# Fitting an antibody Fv to a leucine-rich repeat protein

How can a binder cover exposed aromatic rings without stranding the charged and polar groups around them? That is the problem at this site on an LRR 5 domain-containing protein from Cucujiformia. All structures and outcomes here are model predictions, and experiments might disagree.

Target: MLLKLGAIQIHNGFQFSLNKLDLSGTENAPVAVQDVRRFRNLRVLSLSRLSQQILSVEDFLEFGTDLEELKITFGHLQIIKNNAFKHVHGLKKLQLSDNKINNIENNAFVDISHSLVSLKLFHAFSSSVQNFPTEAIKTLSNLEELDISNNEIKNMPDTSFHFLKKLKRLSIQDNIIEIVYKGTFQVIINFMLI

Starting Fv: VH: EVQLQQSGTVLARPGASVKMSCKASGYTFTSHAMHWVKQRPGQGLEWIGTILPRYGETSYNQKFKGKAKLTAVTSASTAYMEVSSLTNEDSAVYYCTRANKKLGDAFDYWGQGTSVTVSS VL: DVLMTQTPLSLPVSLGDQASISCRSSQSLVLPDGTNYLEWYLQKPGQSPKLLIYKVSNRFSGVPDRFSGSGSGTDFTLKISRVEAEDLGVYYCFQHSFFYTFGGGTKLEIK

Computed backbone of the complex, before any changes:
């Protein structure tokens, strides 16, 4: 009894004992998020070179509820749809570095708003994205770390961090921010220089 | 001014490994992806892989997975590539180059190249 | 993965001529925001590649205005309005809308 994961065959039973998986897609054996859905005890998942452009709720169907860390890097993700993380609602750490994201829908993170403590969007956006994604980010009331550095962010509303009352580490360097309003950092209780 | 200074020419035996360096100066090393490119004599450019020095994340062309290993030492502003189990097909010039986000991640500065010759 | 096909493989010219180099991708490079991540590099003999054009049509700093890029989707063109001796070498297109792919190169050489 073998499970297929791209070009790799896995003996049935490993999907129940494995709690960390790091996998990269290939030209001949592309990997999509749902290809790993049978690993129900995963706590940490790292995927690179994914074949898909859109991340949506269907991608995480049948995932186990124990997932705490998700990295999706070096891909060409473009859109993070509303409720994309509904079935992985215990997620604590999310990294989407080095993608081509041009749209994070306003309710993309709503289902992990209580659980997410770290969001890394280092070099995550297409070069055309110049606005801080305020509506998506503001739902993350337990967020302690935000890295949105190395993008082309130009516009940050004065309410950008208003709802992030637990934020301790903020990285916004290597953007093209023109104006930082008086209220932008008002609610941050702890601030660590990066 | 931005400079990428690569380590010198390597003569190696089949089956050995070589680790080459790319020392960056004139910019914040952790703010740019570093890419590596192979060029065999008389042939075109072939993308090997990339590293994000800030977090050490890497991605490879499948052809080079297991063959090349990318690392970075942020305190030294230096990226490294190790090529293992060398064969004649690994004889090439290897370039490092940085991606510039302001140019849509185009490769704006290139190292001078490290020539590797595998004698058989 | 996206395949990049350059034509011609070799382009003999006389100095002062216009030159045109084609690059075709196996699938559209257009992202939802309209961006095509497509560059042109020139490698002169014995040198590292150098950036000429980024995002289809933007000249990199210091690149003469006789170089221009155009195209969208699957078909891209680099034009040199008046070829000079310093322009000789191998031209590569490169896409990174979907992973990373160089074209095979076009050698610009004197007739």
């Amino acid at each position: 009894m073998l499970l297929k994961l791209g070009a790799i065959q896995i003996h049935n039973g490993f999907q129940f004992s494995l709690n960390k998986l790091d996998l990269s897609g290939t030209e001949n054996a592309p990997v999509a998020v749902q290809d790993v859905r049978r690993f129900r005890n995963l706590r940490v998942l790292s995927l690179s070179r994914l074949s898909q452009q859109i991340l949506s709720v269907e991608d995480f169907l049948e995932f186990g509820t124990d997932l705490e860390e998700l990295k999706i890097t070096f891909g060409h993700l473009q859109i993070i749809k509303n409720n994309a993380f509904k079935h992985v609602h215990g997620l604590k750490k999310l990294q989407l570095s080095d993608n081509k994201i041009n749209n994070i829908e306003n309710n993309a993170f709503v289902d992990i708003s209580h659980s997410l403590v770290s969001l890394k969007l280092f070099h995550a956006f297409s070069s055309s994205v110049q606005n801080f994604p305020t509506e998506a980010i503001k739902t993350l009331s337990n967020l302690e770390e935000l890295d949105i550095s190395n993008n082309e962010i130009k516009n940050m509303p004065d309410t950008s961090f208003h709802f992030l009352k637990k934020l301790k580490r903020l990285s916004i360097q290597d953007n093209i921010i023109e104006i930082v309003y008086k209220g932008t950092f008002q609610v941050i209780i702890n601030f660590m220089l990066i | 001014e931005v400079q990428l200074q690569q380590s010198g020419t390597v003569l190696a035996r089949p089956g050995a490994s070589v680790k080459m360096s790319c020392k960056a100066s004139g910019y914040t090393f952790t703010s740019h992806a570093m890419h590596w490119v192979k060029q065999r004599p008389g042939q075109g450019l072939e993308w090997i892989g990339t590293i994000l020095p800030r977090y050490g994340e890497t991605s490879y062309n499948q052809k080079f997975k297991g063959k090349a290993k990318l690392t970075a030492v942020t305190s030294a502003s230096t990226a490294y590539m190790e090529v293992s189990s060398l064969t004649n097909e690994d004889s090439a010039v290897y370039y490092c180059t940085r991606a510039n986000k302001k140019l849509g991640d185009a490769f704006d500065y290139w190292g001078q190249g490290t020539s590797v010759t595998v004698s058989s | 993965d996206v395949l990049m096909t350059q034509t011609p493989l070799s382009l003999p010219v006389s100095l002062g001529d216009q030159a045109s180099i084609s690059c075709r991708s196996s699938q559209s490079l257009v992202l939802p925001d309209g961006t095509n991540y497509l560059e042109w590099y020139l490698q002169k003999p014995g040198q590292s590649p150098k950036l000429l054009i980024y995002k289809v049509s933007n000249r990199f700093s210091g690149v003469p205005d006789r170089f221009s890029g155009s195209g969208s989707g699957t078909d891209f063109t680099l034009k040199i309005s008046r070829v000079e001796a310093e322009d000789l070498g191998v031209y590569y297109c490169f896409q990174h809308s979907f992973f990373y792919t160089f074209g095979g190169g076009t050698k610009l050489e004197i007739k």

Numbering is sequential along each chain. Binder residues are marked VH or VL; unmarked ones belong to the target.

## VH Arg54Ser and VH Glu57Tyr

In CDR-H2, VH Arg54 pairs with Asp147, hydrogen-bonds to Ser171 and touches Phe122, while VH Glu57 pairs with Lys71 and touches Phe74. What happens when both become neutral?

Result: The mutant is predicted to bind more weakly than the start. No reliable pose emerges; losing the salt bridges is a plausible cause.

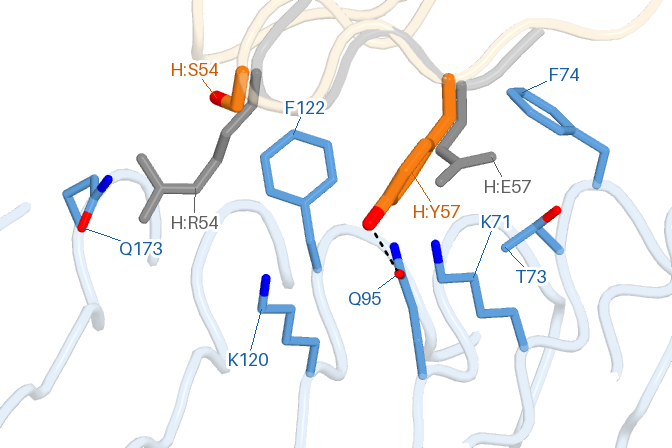
VH Arg54Ser and VH Glu57Tyr near Lys71, Phe74 and Phe122, with old side chains gray, new ones orange and target residues blue. Each close-up shows one of several predicted models, with close polar atoms joined by dashes; only those that persist from model to model count as bonds in the text.

## VH Thr50Tyr

VH Thr50 rests against Phe74. How does an aromatic ring fare here?

Result: Computed binding goes down. The pose is uncertain, but tyrosine may be too bulky.

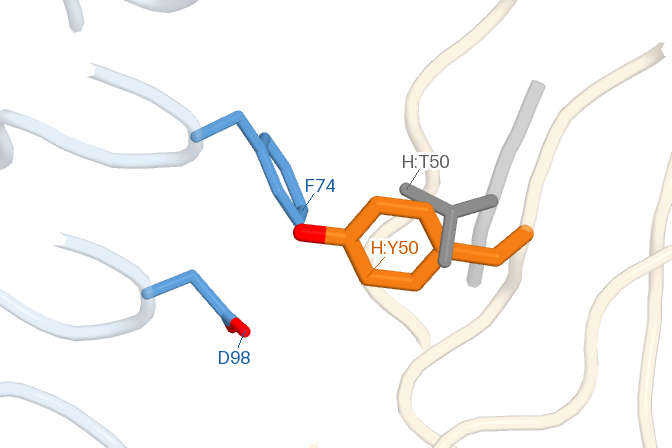
VH Thr50Tyr beside Phe74 and Asp98.

## VH Tyr55Arg

VH Tyr55 lies against Lys120 and Phe122 and hydrogen-bonds to Asp147. What does arginine do there?

Result: It is predicted to diminish binding, and no dependable pose is found. Arginine could pair with Asp147, but may pack less well and repel Lys120.

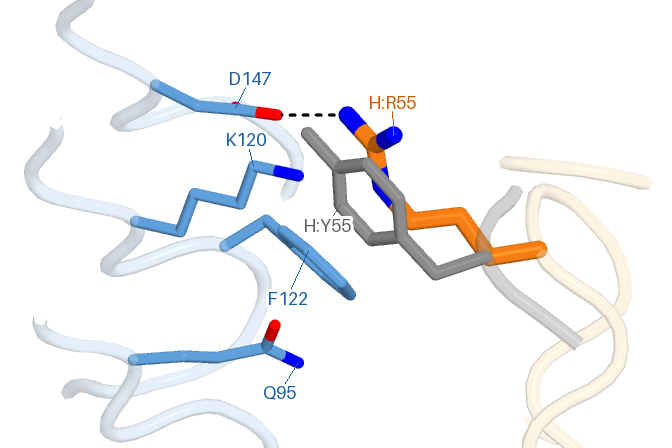
VH Tyr55Arg among Lys120, Phe122 and Asp147.

## VH Gly104Ser and VL Phe99Tyr

VH Gly104 in CDR-H3 grazes Ser127, and VL Phe99 in CDR-L3 leans on Arg49. What follows from adding a hydroxyl to each?

Result: The mutant is predicted to bind more tightly and becomes the running best. VH Ser104 still only grazes Ser127. VL Tyr99 keeps its packing and hydrogen-bonds to the Arg49 backbone and, through its own backbone, to His76. These bonds may help, though neither replacement is tested alone.

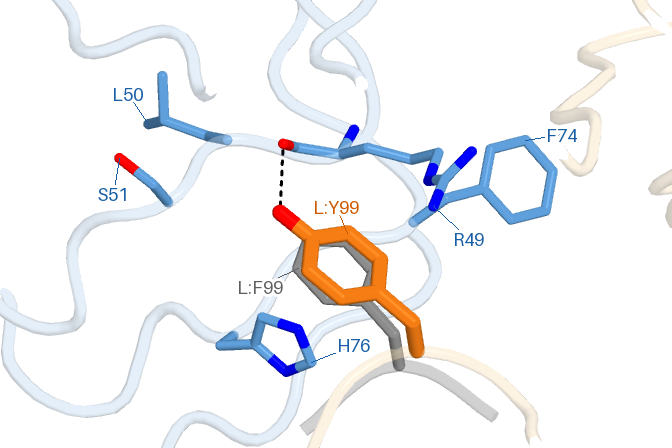
VL Phe99Tyr near Arg49 and His76.

## VH Lys102Glu and VL Tyr100Ile

VH Lys102 brushes Glu152 and Ile176, and VL Tyr100 brushes Asp98. Does changing such marginal contacts matter?

Result: This is a poorer predicted binder. VH Glu102 gains a backbone hydrogen bond to Glu152 but brings like charges together, while VL Ile100 has no lasting contact. Repulsion may contribute.

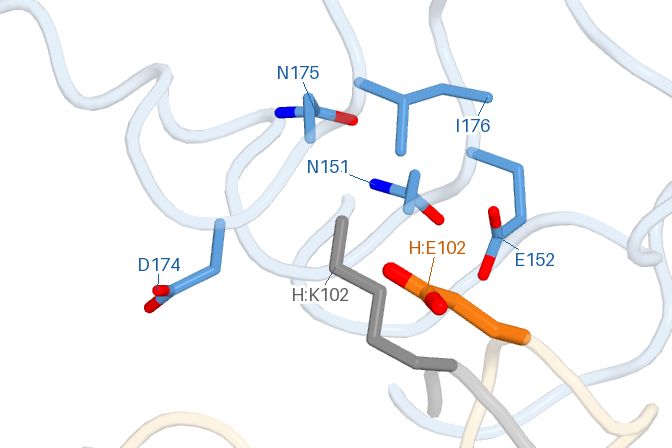
VH Lys102Glu near Glu152, Asp174 and Ile176.

## VH Glu57Ala

In the running best, VH Glu57 engages Lys71 and Phe74 and also hydrogen-bonds to Gln95. What if it shrinks to alanine?

Result: Predicted binding weakens. The pose is unresolved, but a methyl group cannot pair with Lys71, which probably matters.

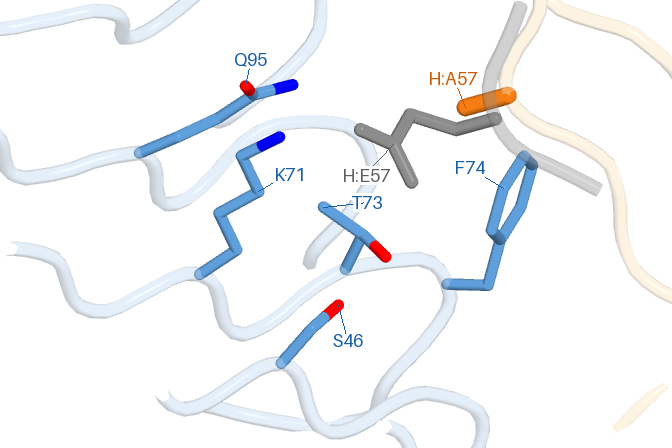
VH Glu57Ala near Lys71, Phe74 and Gln95.

## VH Ser59Tyr and VL Phe98Val

VH Ser59 touches Arg49 and Phe74; VL Phe98 skims Gln53 and His76. How does enlarging one and shrinking the other play out?

Result: Computed binding falls sharply, with no trustworthy pose. Crowding near Phe74 or the loss of the VL ring could be responsible.

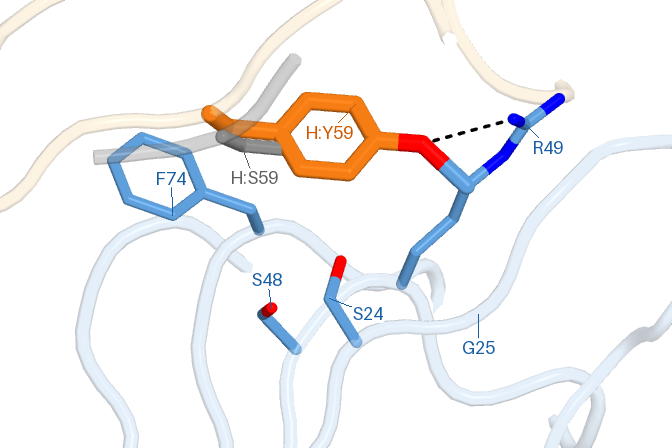
VH Ser59Tyr near Arg49 and Phe74.

## VH Thr58Pro

VH Thr58 makes only glancing contact with Phe74. What is proline's effect?

Result: The mutant is predicted to bind more weakly, and its placement is uncertain. So faint a contact explains little; proline may distort CDR-H2.

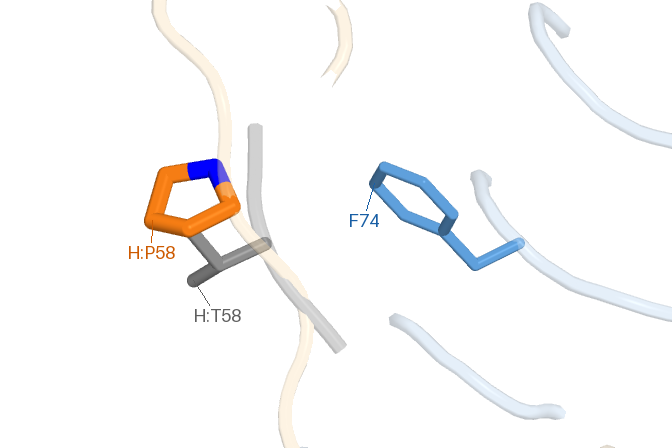
VH Thr58Pro beside Phe74.

## VL Pro32Leu

VL Pro32 in CDR-L1 sits against Gln78. What does leucine change?

Result: It is predicted to boost binding greatly and joins the running best. VL Leu32 packs against Gln53, Ile54 and Gln78, and its backbone hydrogen-bonds to Gln53. VL Asp33 gains a backbone bond to Gln78, while VL Ser97 loses one to His76. Leucine's longer reach and freer backbone probably let the loop settle closer.

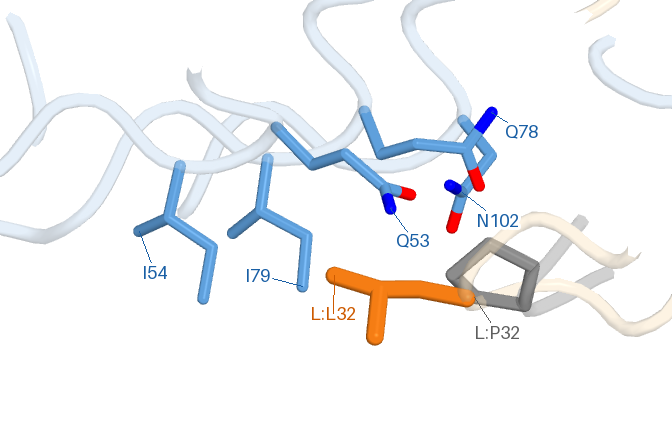
VL Pro32Leu among Gln53, Ile54 and Gln78.

## VH Ala33His

VH Ala33 in CDR-H1 has no persistent target contact. How does a larger, polar ring fare?

Result: Computed binding goes up, and the replacement is kept. VH His33 hydrogen-bonds to Asp98 and packs against His123, apparently filling unused space. Nearby contacts shift: VH Tyr55 gains a bond to Ser149, while VH Leu52 leaves Phe74 and Asp98.

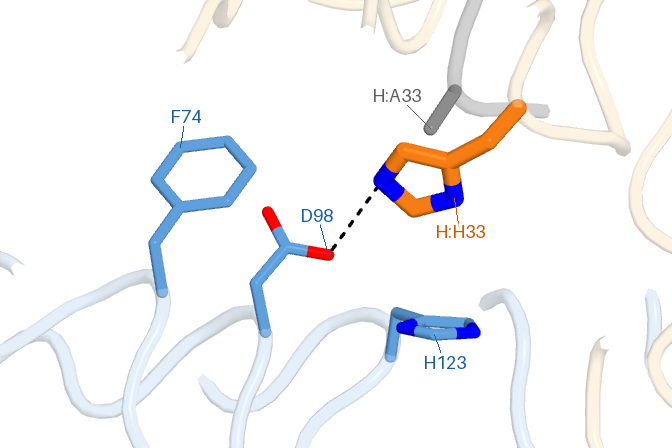
VH Ala33His near Asp98 and His123.

## VH Asp105Ser and VL Leu31Ile

VH Asp105 hydrogen-bonds to His123, and VL Leu31 contacts Gln53, Gln78 and Lys100. What do serine and isoleucine do here?

Result: The mutant is a much poorer predicted binder. VH Ser105 retains the His123 bond, VL Ile31 loses Gln53, and several CDR-H2 contacts rearrange. Either the missing charge or the altered branching could be costly.

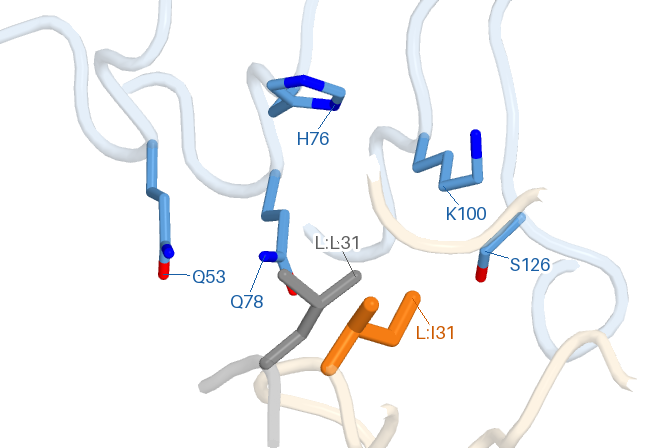
VL Leu31Ile near Gln53, Gln78 and Lys100.

## VH Ser31Arg

VH Ser31 touches Asp174 and bonds to Asn150 through its backbone. What does a positive charge do at this acidic edge?

Result: Computed binding stays about level, so the running best stands. VH Arg31 adds a salt bridge to Glu152 and hydrogen bonds to the backbones of Asp174 and Asn175. These contacts don't explain the outcome; desolvating and ordering arginine may offset them.

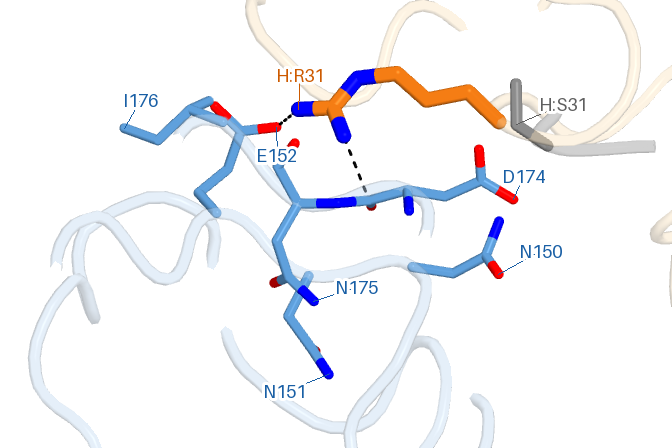
VH Ser31Arg near Glu152, Asp174 and Asn175.

## VH Asp105Ile

What if VH Asp105, the hydrogen-bond partner of His123, turns hydrophobic?

Result: The mutant is predicted to bind far more weakly. VH Ile105 makes no stable target contact. Since the serine-bearing mutant keeps the bond yet also fares badly, the carboxylate itself may matter.

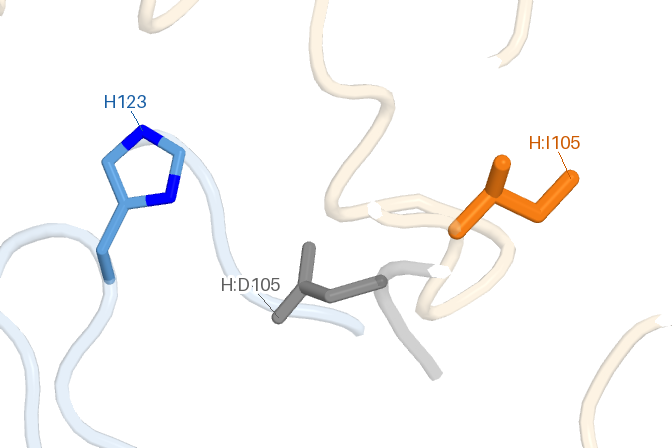
VH Asp105Ile beside His123.

## VH Glu57Ala and VL Tyr99Glu

VH Glu57 now pairs with Lys71 and touches Phe74 and Phe122, while VL Tyr99 lies against Arg49. What comes of removing one acid and adding another?

Result: The pair is predicted to diminish binding greatly. VH Ala57 keeps only Phe74. VL Glu99 forms a salt bridge with Arg49, but VL Asp1 loses its own, so the new acid may merely displace the old. VH Glu57Ala is unfavorable alone too, and probably shares the blame.

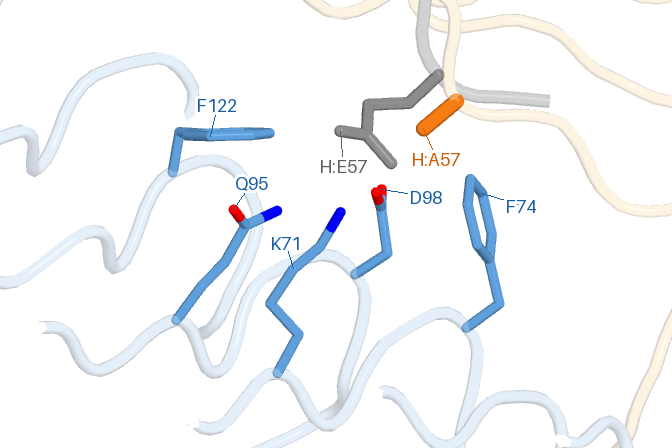
VH Glu57Ala near Lys71, Phe74 and Phe122.

## The overall best design

The best design carries VH Ala33His, VH Gly104Ser, VL Pro32Leu and VL Phe99Tyr. It is predicted to bind far more tightly than the start, with a confidently modelled interface.

Final Fv: VH: EVQLQQSGTVLARPGASVKMSCKASGYTFTSHHMHWVKQRPGQGLEWIGTILPRYGETSYNQKFKGKAKLTAVTSASTAYMEVSSLTNEDSAVYYCTRANKKLSDAFDYWGQGTSVTVSS VL: DVLMTQTPLSLPVSLGDQASISCRSSQSLVLLDGTNYLEWYLQKPGQSPKLLIYKVSNRFSGVPDRFSGSGSGTDFTLKISRVEAEDLGVYYCFQHSFYYTFGGGTKLEIK

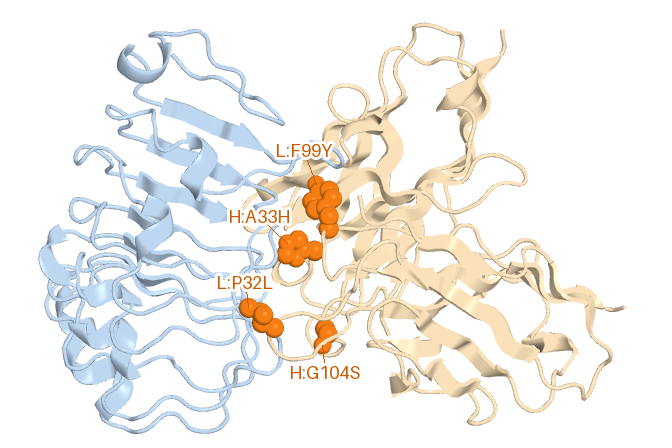
The final complex, with the target pale blue, the binder pale orange and changed side chains as orange spheres.

## What this target wants

Around Phe74 and Phe122, the predictions favor the original CDR-H2: compact VH Thr50 and VH Ser59, aromatic VH Tyr55 bonding to Asp147 and Ser149, and acidic VH Glu57 facing Lys71. VH Arg54, now paired with Asp174, also stays.

Near His123, they favor a hydrogen-bonding ring at VH 33 that reaches Asp98, and aspartate at VH 105. Leucine at VL 32 suits the Gln53, Ile54 and Gln78 patch. Tyrosine at VL 99 against Arg49 and serine at VH 104, which ends up bonded to Ser127, are supported only as a pair.

The predictions disfavor bulk at VH 50, arginine at VH 55, proline at VH 58, loss of the acids at VH 57 and VH 105, and possibly an acid beside Glu152. An added salt bridge is no guarantee of tighter computed binding.